# Designing an antibody against an Acidovorax AlpA family protein

This site posed a mixed chemical problem: a loop in which nonpolar side chains lay among charged ones and exposed backbone groups, beside a helix bearing small alanines and polar glutamines. A binder had to cover the nonpolar surface without leaving polar groups short of partners. The target was an AlpA family phage regulatory protein from an unclassified Acidovorax, possibly just one domain of it.

Target: MALKAIPIQPDGADTDVPLKLIRRAELANMLGISRSMTYLKGKPDSRYFDPLFPVPIRIGVRMRCFLLSDVKKYLDALAQQRLAA

Starting antibody Fv: VH: EVQLVQSGAEVKKPGESLKISCKGSGYTFTDYAIGWVRQMPGKGLEWMGFIDPEDGNTNYAPSFQGQVTISADKSISTAYLQWSSLKASDTAMYYCARSASPKNPMLLGSWGQGTLVTVSS VL: DIQMTQSPSSLSASVGDRVTITCRASQSVSLLLAWYQQKPGKAPKLLIYAADRLQSGVPSRFSGSGSGTDFTLTISSLQPEDFATYYCQQNLIAPATFGQGTKVEIK

Structure prediction before any mutation:
């Protein structure tokens, strides 16, 4: 199931962002990109490398997830970067 | 291996022109911006600007706008920094650097070795 | 233009010391803050990007923190090869200004 989008605004507000883990497939859906692209955005040697892209955290033995708060910080930073362009 | 090799040291007189080069290798040259950084003797780093080699688009710091020209020849994977009329105050070390990511041309990943430019009467 | 102010301008420290350098932006730069190391006679080297992300090949004793206007570079246990000048740089808004530098010297 896709997580409902949290409004993305360049104000840095985090008062109502829940502490929540999301999986890579859900992140891909939220960003409108392929799951493969979410790996490429995190790889320093990739031409798709995005220095701001959220870093996954390890849960359990082999599960990697993203903090929703980190995704919000990423989207806020992207918004600031576009406004500055 | 990403490498940026800059042209050699220059000793010039005021009023002369100069074009220094920065050749990139080990990566697709047009995928990454090339930035230029000045360091005057005993001083810190100053961001001068960058070029996107794919389309030739440039961005200059205000203090360097109109003072230098940043250009590139993508056919030979080379960026240039150029003065039409040097001043003694242009004496400095000049570095080129490749962006660490196509997404941010101002984040400087790999650096050239520097080109020392000395301008004296 | 965004002014970047580093503190201190210089410091003396011994091998094994914990070293902390701060960088303050005149307005928010979000996470778009990098740290560079420069040794005498050498080109600068990227250490930290996006405020707290370690560049490949950089030792884990280096770390970064902060967002917005206040940022910190920490060296947890100073090594002989860490005596250098350190620069912060914001890369949100052109011109991508550097701080004035912090020289770390041997005591």
């Amino acid at each position: 199931m896709a997580l409902k989008a949290i409004p993305i605004q360049p104000d840095g507000a985090d008062t109502d962002v829940p502490l929540k883990l999301i999986r890579r497939a859900e992140l891909a859906n939220m960003l409108g990109i392929s799951r493969s692209m979410t790996y490429l955005k995190g790889k320093p040697d990739s031409r798709y490398f995005d220095p701001l892209f959220p870093v996954p955290i390890r849960i359990g033995v082999r599960m990697r997830c993203f903090l929703l708060s980190d995704v919000k910080k990423y989207l806020d930073a992207l918004a600031q970067q576009r406004l500055a362009a | 291996e990403v490498q940026l090799v800059q042209s050699g040291a220059e000793v010039k007189k005021p009023g002369e022109s100069l074009k220094i080069s920065c050749k990139g290798s080990g990566y697709t040259f047009t995928d990454y911006a090339i930035g230029w950084v000045r360091q005057m003797p005993g001083k810190g780093l100053e961001w001068m600007g960058f070029i996107d080699p794919e389309d030739g688009n440039t961005n200059y710091a205000p203090s360097f706008q109109g003072q230098v020209t940043i250009s590139a020849d993508k056919s030979i994977s080379t960026a240039y920094l150029q003065w039409s009329s040097l001043k003694a105050s242009d004496t400095a070390m000049y570095y080129c650097a490749r962006s660490a990511s196509p997404k941010n041309p101002m984040l400087l990943g790999s650096w050239g070795q520097g080109t020392l430019v000395t301008v004296s009467s | 233009d965004i002014q970047m102010t580093q503190s201190p301008s210089s410091l003396s420290a011994s091998v094994g010391d914990r070293v902390t350098i701060t960088c303050r932006a005149s307005q928010s730069v979000s996470l778009l803050l990098a740290w560079y190391q420069q040794k005498p006679g050498k080109a600068p080297k990227l250490l930290i990007y996006a405020a707290d992300r370690l560049q490949s090949g950089v030792p884990s004793r280096f770390s970064g923190s902060g967002s917005g206007t206040d940022f910190t570079l920490t060296i947890s246990s100073l090594q002989p090869e860490d005596f250098a000048t350190y620069y912060c740089q914001q890369n949100l808004i052109a011109p991508a200004t550097f701080g004035q530098g912090t020289k770390v010297e041997i005591k």

All structures and binding effects described here were computed rather than measured. Antibody residues are labelled HC (heavy chain) or LC (light chain) and numbered sequentially along each chain; unlabelled residues belong to the target. Each trial made one replacement in the current lead, initially the starting design.

## Trial 1: HC K103D

HC K103, in CDR-H3, packed against D50 and lay near the like charge of K41. Aspartate was predicted to impair binding severely, and no reliable pose emerged. It may have traded repulsion from K41 for repulsion from D50, while shortening the packing surface.

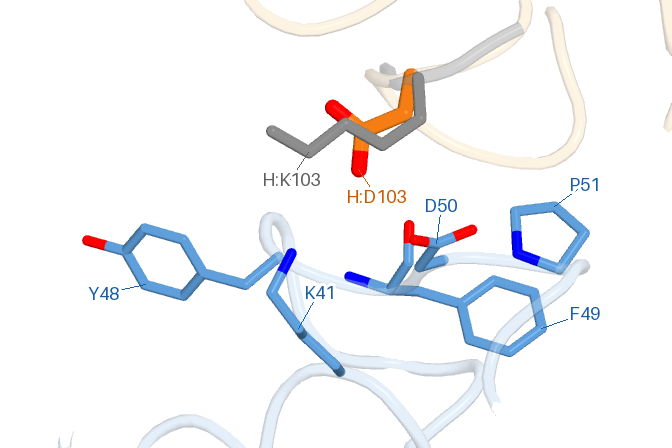
Overlay of HC K103D near K41 and D50, with the old side chain gray, the new one orange and target residues blue. Here and below, any dashes link polar atoms that lie close in one sampled model; the text counts only contacts that most of the models share.

## Trial 2: HC S101I

HC S101, also in CDR-H3, hydrogen-bonded to the F49 backbone and packed on F49 and P51. Isoleucine brought a large predicted loss and an uncertain pose. Losing the hydroxyl and adding branched bulk could both have contributed.

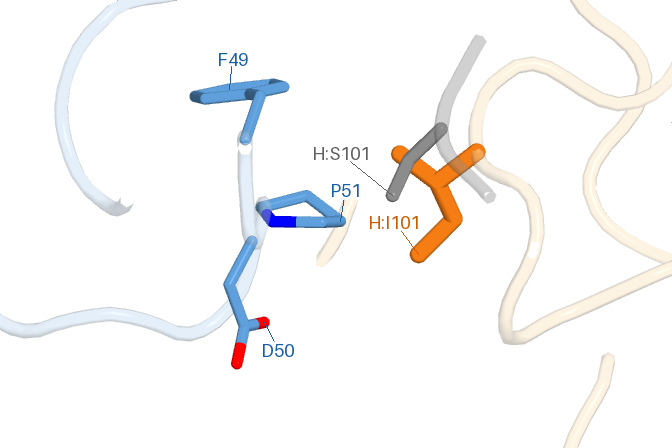
HC S101I beside F49, D50 and P51.

## Trial 3: LC S30T

In CDR-L1, LC S30 only grazed A77. With threonine, predicted affinity fell sharply and the complex could not be placed confidently. So faint a contact did not explain this.

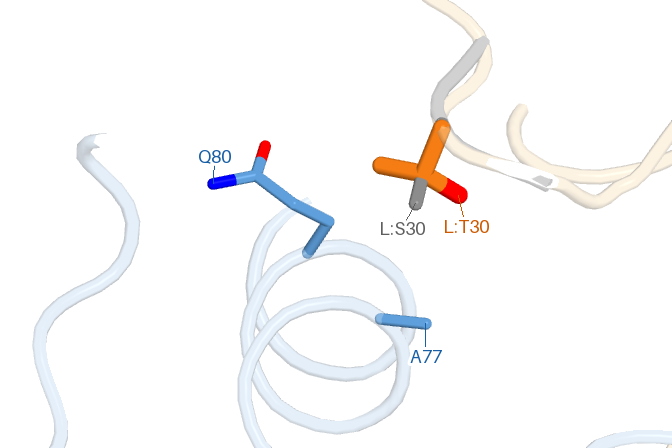
Overlay of LC S30T near A77 and Q80.

## Trial 4: LC A50W

LC A50, in CDR-L2, made glancing contact with P51 and L52. Tryptophan was predicted to be deleterious and gave no dependable pose. Its large ring may have lacked room against the target loop.

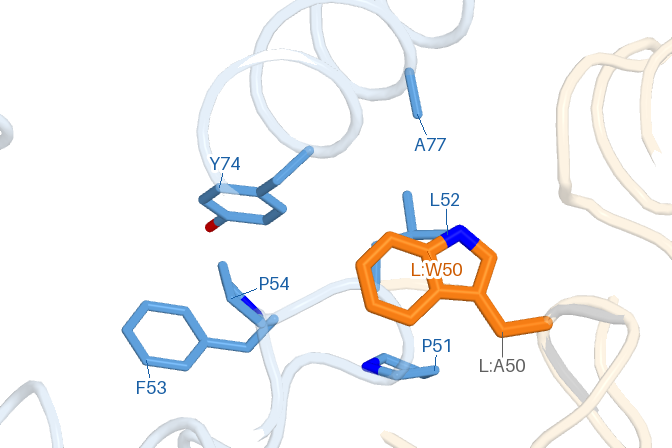
Overlay of LC A50W near P51, L52, Y74 and A77.

## Trial 5: LC I93D

LC I93, in CDR-L3, rested on A84. Aspartate produced a large predicted loss, leaving the binding mode unresolved. A84 lay near the target's C-terminus, where a negative charge may have been unwelcome.

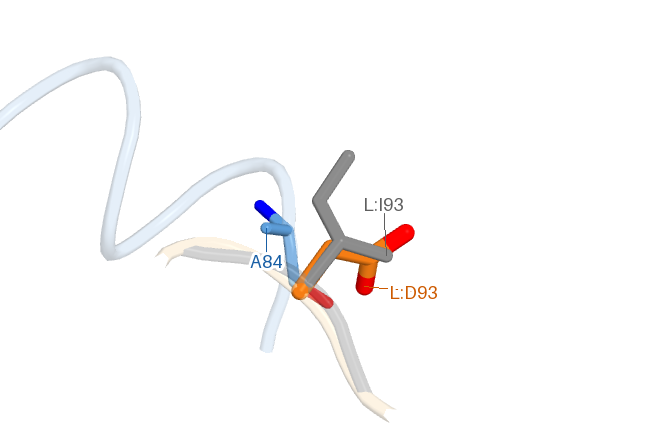
Overlay of LC I93D beside A84.

## Trial 6: HC N104H

HC N104, in CDR-H3, brushed Q81. Histidine was predicted to impair binding greatly, and no convincing complex formed. The ring might have disturbed the antibody loop, but the contacts offered no explanation.

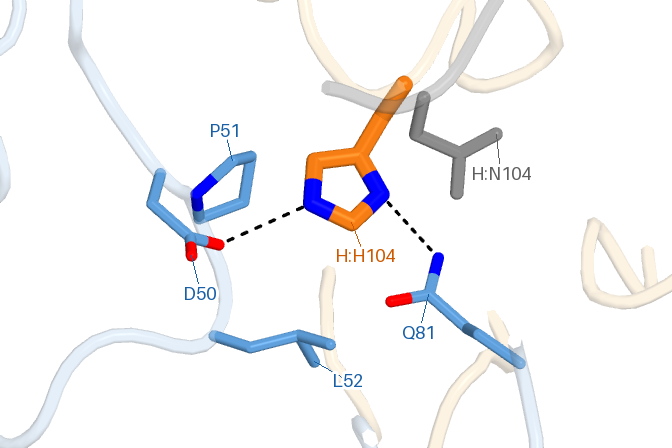
HC N104H with D50, P51, L52 and Q81.

## Trial 7: LC L32M

LC L32, in CDR-L1, packed on both loop residue L52 and helix residue Q81. Predicted affinity fell steeply with methionine, and the pose became uncertain. A flexible, unbranched chain perhaps filled this space less well despite being nonpolar.

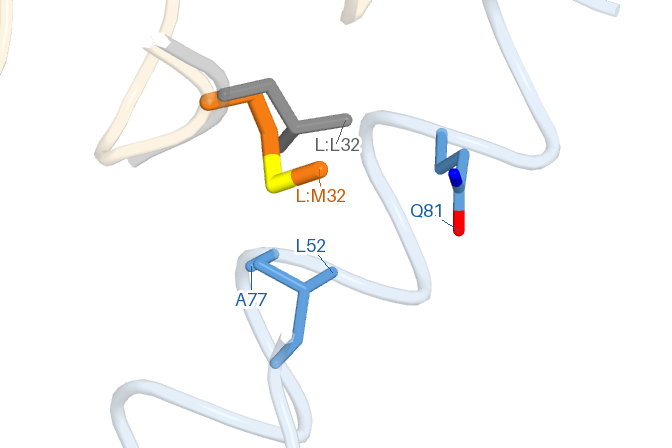
Overlay of LC L32M near L52, A77 and Q81.

## Trial 8: HC D31K

HC D31, in CDR-H1, lightly touched R47. Lysine was predicted to be strongly deleterious, with no trustworthy pose. Putting a positive charge beside arginine probably turned attraction into repulsion. The starting design remained the current lead.

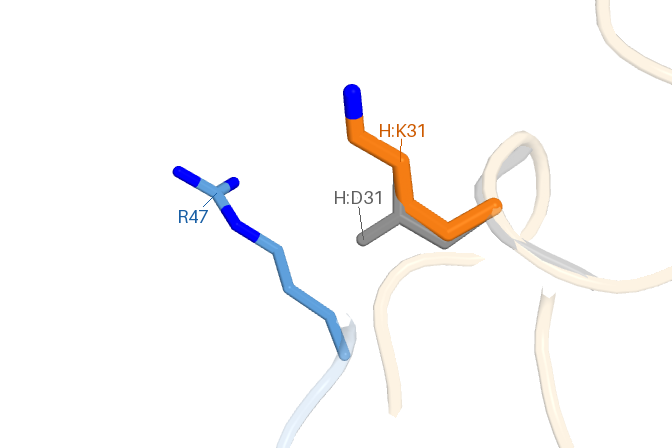
Overlay of HC D31K beside R47.

## Trial 9: LC L32Y

LC L32, lying against L52 and Q81, was next replaced with tyrosine. The result was a large predicted gain, and this variant became the current lead. LC Y32 kept both contacts, packed on A77 and hydrogen-bonded to its backbone. LC L31 and LC R53 also gained packing on L52. The ring plausibly spanned loop and helix while bringing its hydroxyl within reach of the backbone.

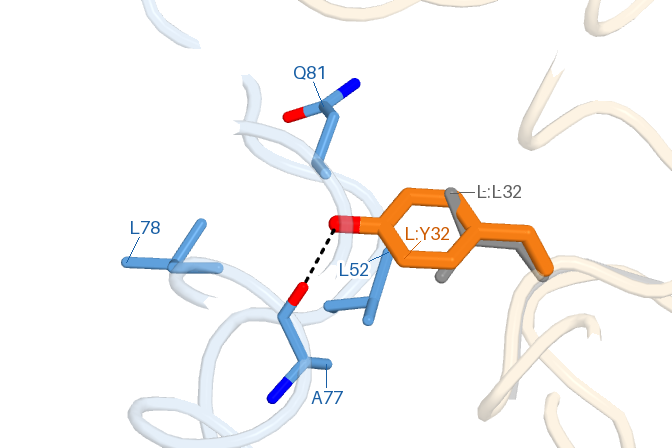
LC L32Y among L52, A77, L78 and Q81.

## Trial 10: LC Y32T

LC Y32 packed on L52, A77 and Q81 and bonded to the A77 backbone. Threonine was predicted to impair binding severely and yielded no reliable pose. Although it retained a hydroxyl, it was probably too short to bridge loop and helix.

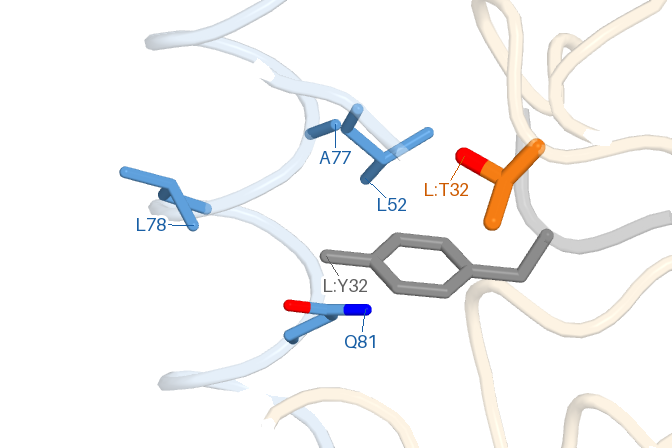
LC Y32T with L52, A77, L78 and Q81.

## Trial 11: LC Y32K

Lysine then took the place of LC Y32, which joined L52 to A77 and Q81. Predicted affinity fell sharply, and the docking was uncertain. Lysine had the length, but its flexibility and charge likely suited this partly nonpolar space poorly.

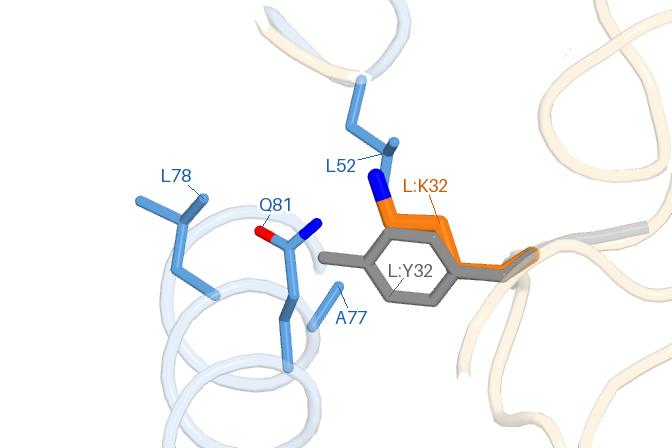
Overlay of LC Y32K near L52, A77, L78 and Q81.

## Trial 12: HC S101I

The replacement of HC S101, which contacted F49 and P51, was repeated in the lead carrying LC Y32. It again gave a large predicted loss and no dependable pose. The result in both backgrounds suggested a need for serine's small size, its bond to the F49 backbone, or both.

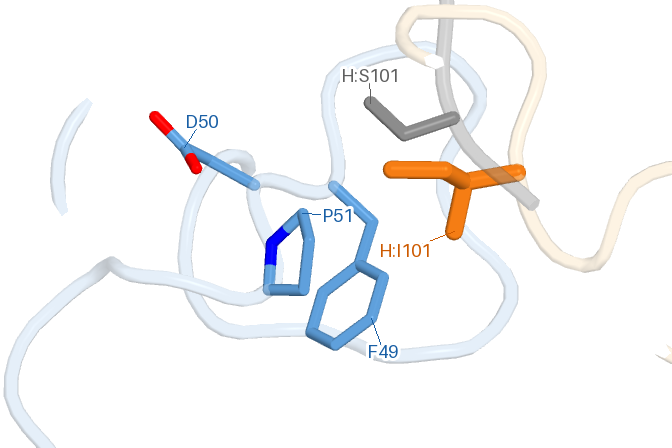
HC S101I with F49, D50 and P51.

## Trial 13: LC I93F

LC I93 touched only A84. Phenylalanine was predicted to be neutral and was not kept. It too packed on A84 alone, so the extra nonpolar surface apparently found nothing more to cover.

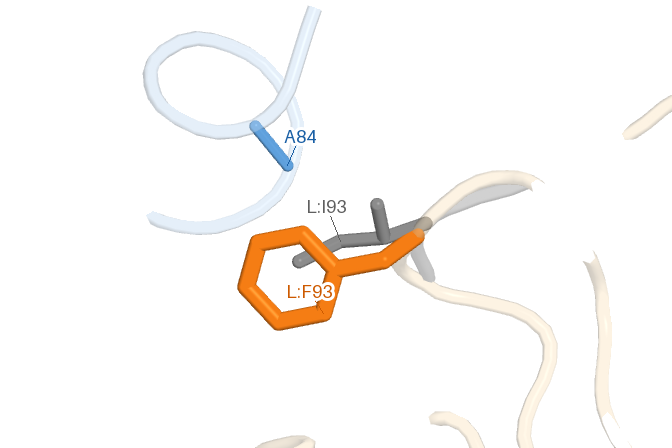
LC I93F beside A84.

## Trial 14: LC Y49T

The framework residue LC Y49 packed on F49 and P51. Threonine was predicted to be highly deleterious. The antibody adopted a different pose, with LC T49 hydrogen-bonding to the D14 backbone and packing on T15. The tyrosine ring had probably helped anchor the original arrangement.

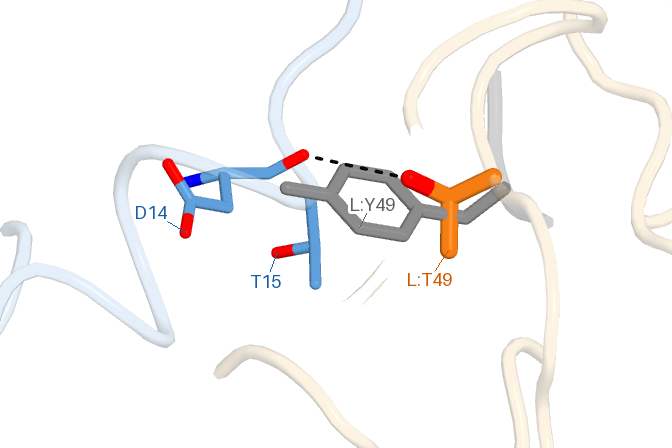
Overlay of LC Y49T with D14 and T15.

## Trial 15: LC I93K

LC I93, still resting on A84, was replaced with lysine. This was predicted to improve binding, and the variant became the current lead, retaining LC Y32. LC K93 packed on A84 and formed no salt bridge, so the contacts did not explain the gain. Attraction to the target's C-terminal end would fit the loss with aspartate and the indifference to phenylalanine, but remained an inference.

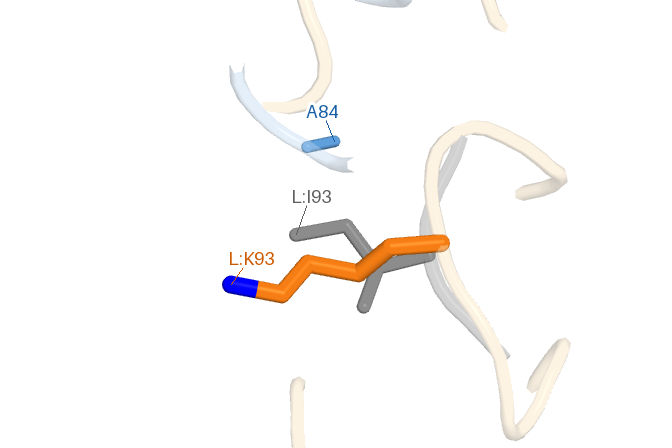
LC I93K beside A84.

## Trial 16: LC Y32L

LC Y32, with its contacts to L52, A77 and Q81, was reverted to leucine in the presence of LC K93. Predicted affinity was essentially unchanged, and the current lead kept tyrosine. Leucine packed on L52 and Q81 but lost the A77 contacts. LC L31 and LC R53 no longer packed on L52, and a bond from the HC K103 backbone to Q81 disappeared. Those contacts were apparently dispensable here, suggesting that the benefits of LC Y32 and LC K93 did not simply add.

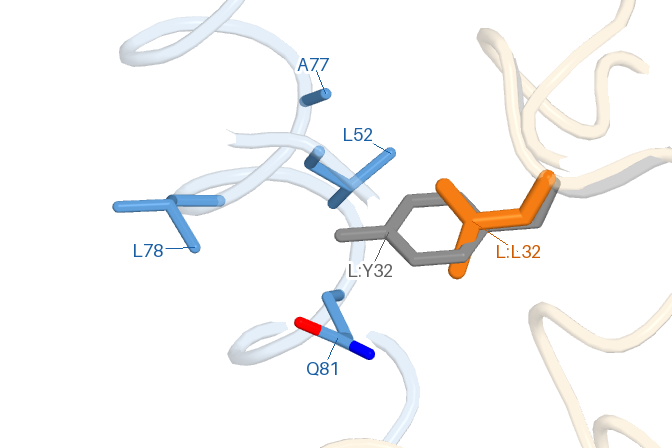
LC Y32L among L52, A77, L78 and Q81.

## Trial 17: LC R53Y

LC R53, in CDR-L2, hydrogen-bonded to the backbone of P51, L52 and F53 and packed on L52 and V55. Tyrosine caused a large predicted loss, with no credible pose. A single hydroxyl probably could not replace a guanidinium group donating to several backbone carbonyls.

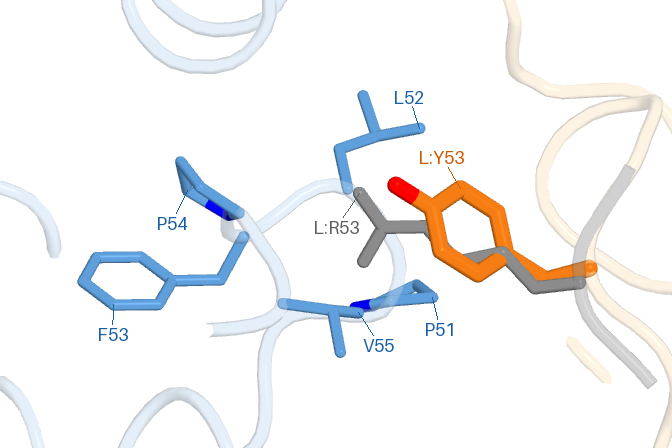
LC R53Y beside the loop from P51 to V55.

## Trial 18: LC L92Q

LC L92, in CDR-L3, lay across Q80, Q81 and A84. Glutamine was predicted to impair binding greatly and was not kept. LC Q92 touched A84 and bonded to Q81 through its own backbone, but packing on both glutamines was lost, as was the HC K103 backbone bond to Q81. The new polar contact apparently could not compensate for leucine's coverage of the helix.

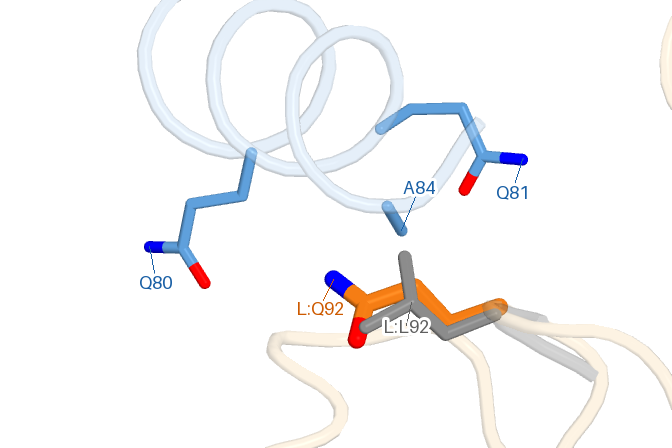
LC L92Q against Q80, Q81 and A84.

## The final design and what this target wants

The best design came from trial 15 and carried LC L32Y and LC I93K. It showed a large predicted gain over the start, with a confidently modelled interface.

Final antibody Fv: VH: EVQLVQSGAEVKKPGESLKISCKGSGYTFTDYAIGWVRQMPGKGLEWMGFIDPEDGNTNYAPSFQGQVTISADKSISTAYLQWSSLKASDTAMYYCARSASPKNPMLLGSWGQGTLVTVSS VL: DIQMTQSPSSLSASVGDRVTITCRASQSVSLYLAWYQQKPGKAPKLLIYAADRLQSGVPSRFSGSGSGTDFTLTISSLQPEDFATYYCQQNLKAPATFGQGTKVEIK

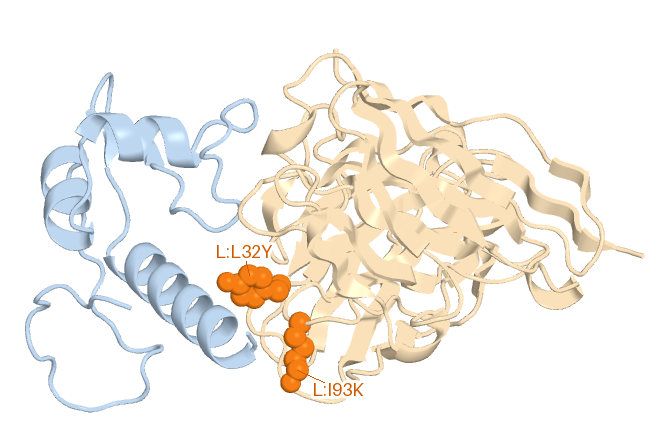
The final complex, with the target pale blue, the antibody pale orange and the changed side chains as orange spheres.

On the target loop, the predictions favored an aromatic LC Y49 against F49 and P51, a small hydroxyl-bearing HC S101 at the F49 backbone, and LC R53 bonding to the backbone from P51 to F53. Charge appeared to matter nearby: HC D31 formed a salt bridge with R47 in the final model, and HC K103 was preferred to aspartate beside D50 despite its proximity to K41. HC P102 and HC L107 packed on R47 and P51, respectively, but were never varied.

Toward the helix, the predictions favored nonpolar LC L92 across Q80, Q81 and A84, and lysine at LC 93. At LC 32, tyrosine best joined L52 to the helix, although leucine did about as well once LC K93 was present.

The predictions argued against charge reversals at HC 31 and HC 103, an acid at LC 93, and methionine, threonine or lysine at LC 32. They also disfavored the larger side chains tried at LC S30, LC A50 and HC N104, where faint contact did not mean freedom to substitute. Most of these losses came without a reliable pose, so their structural causes remained tentative.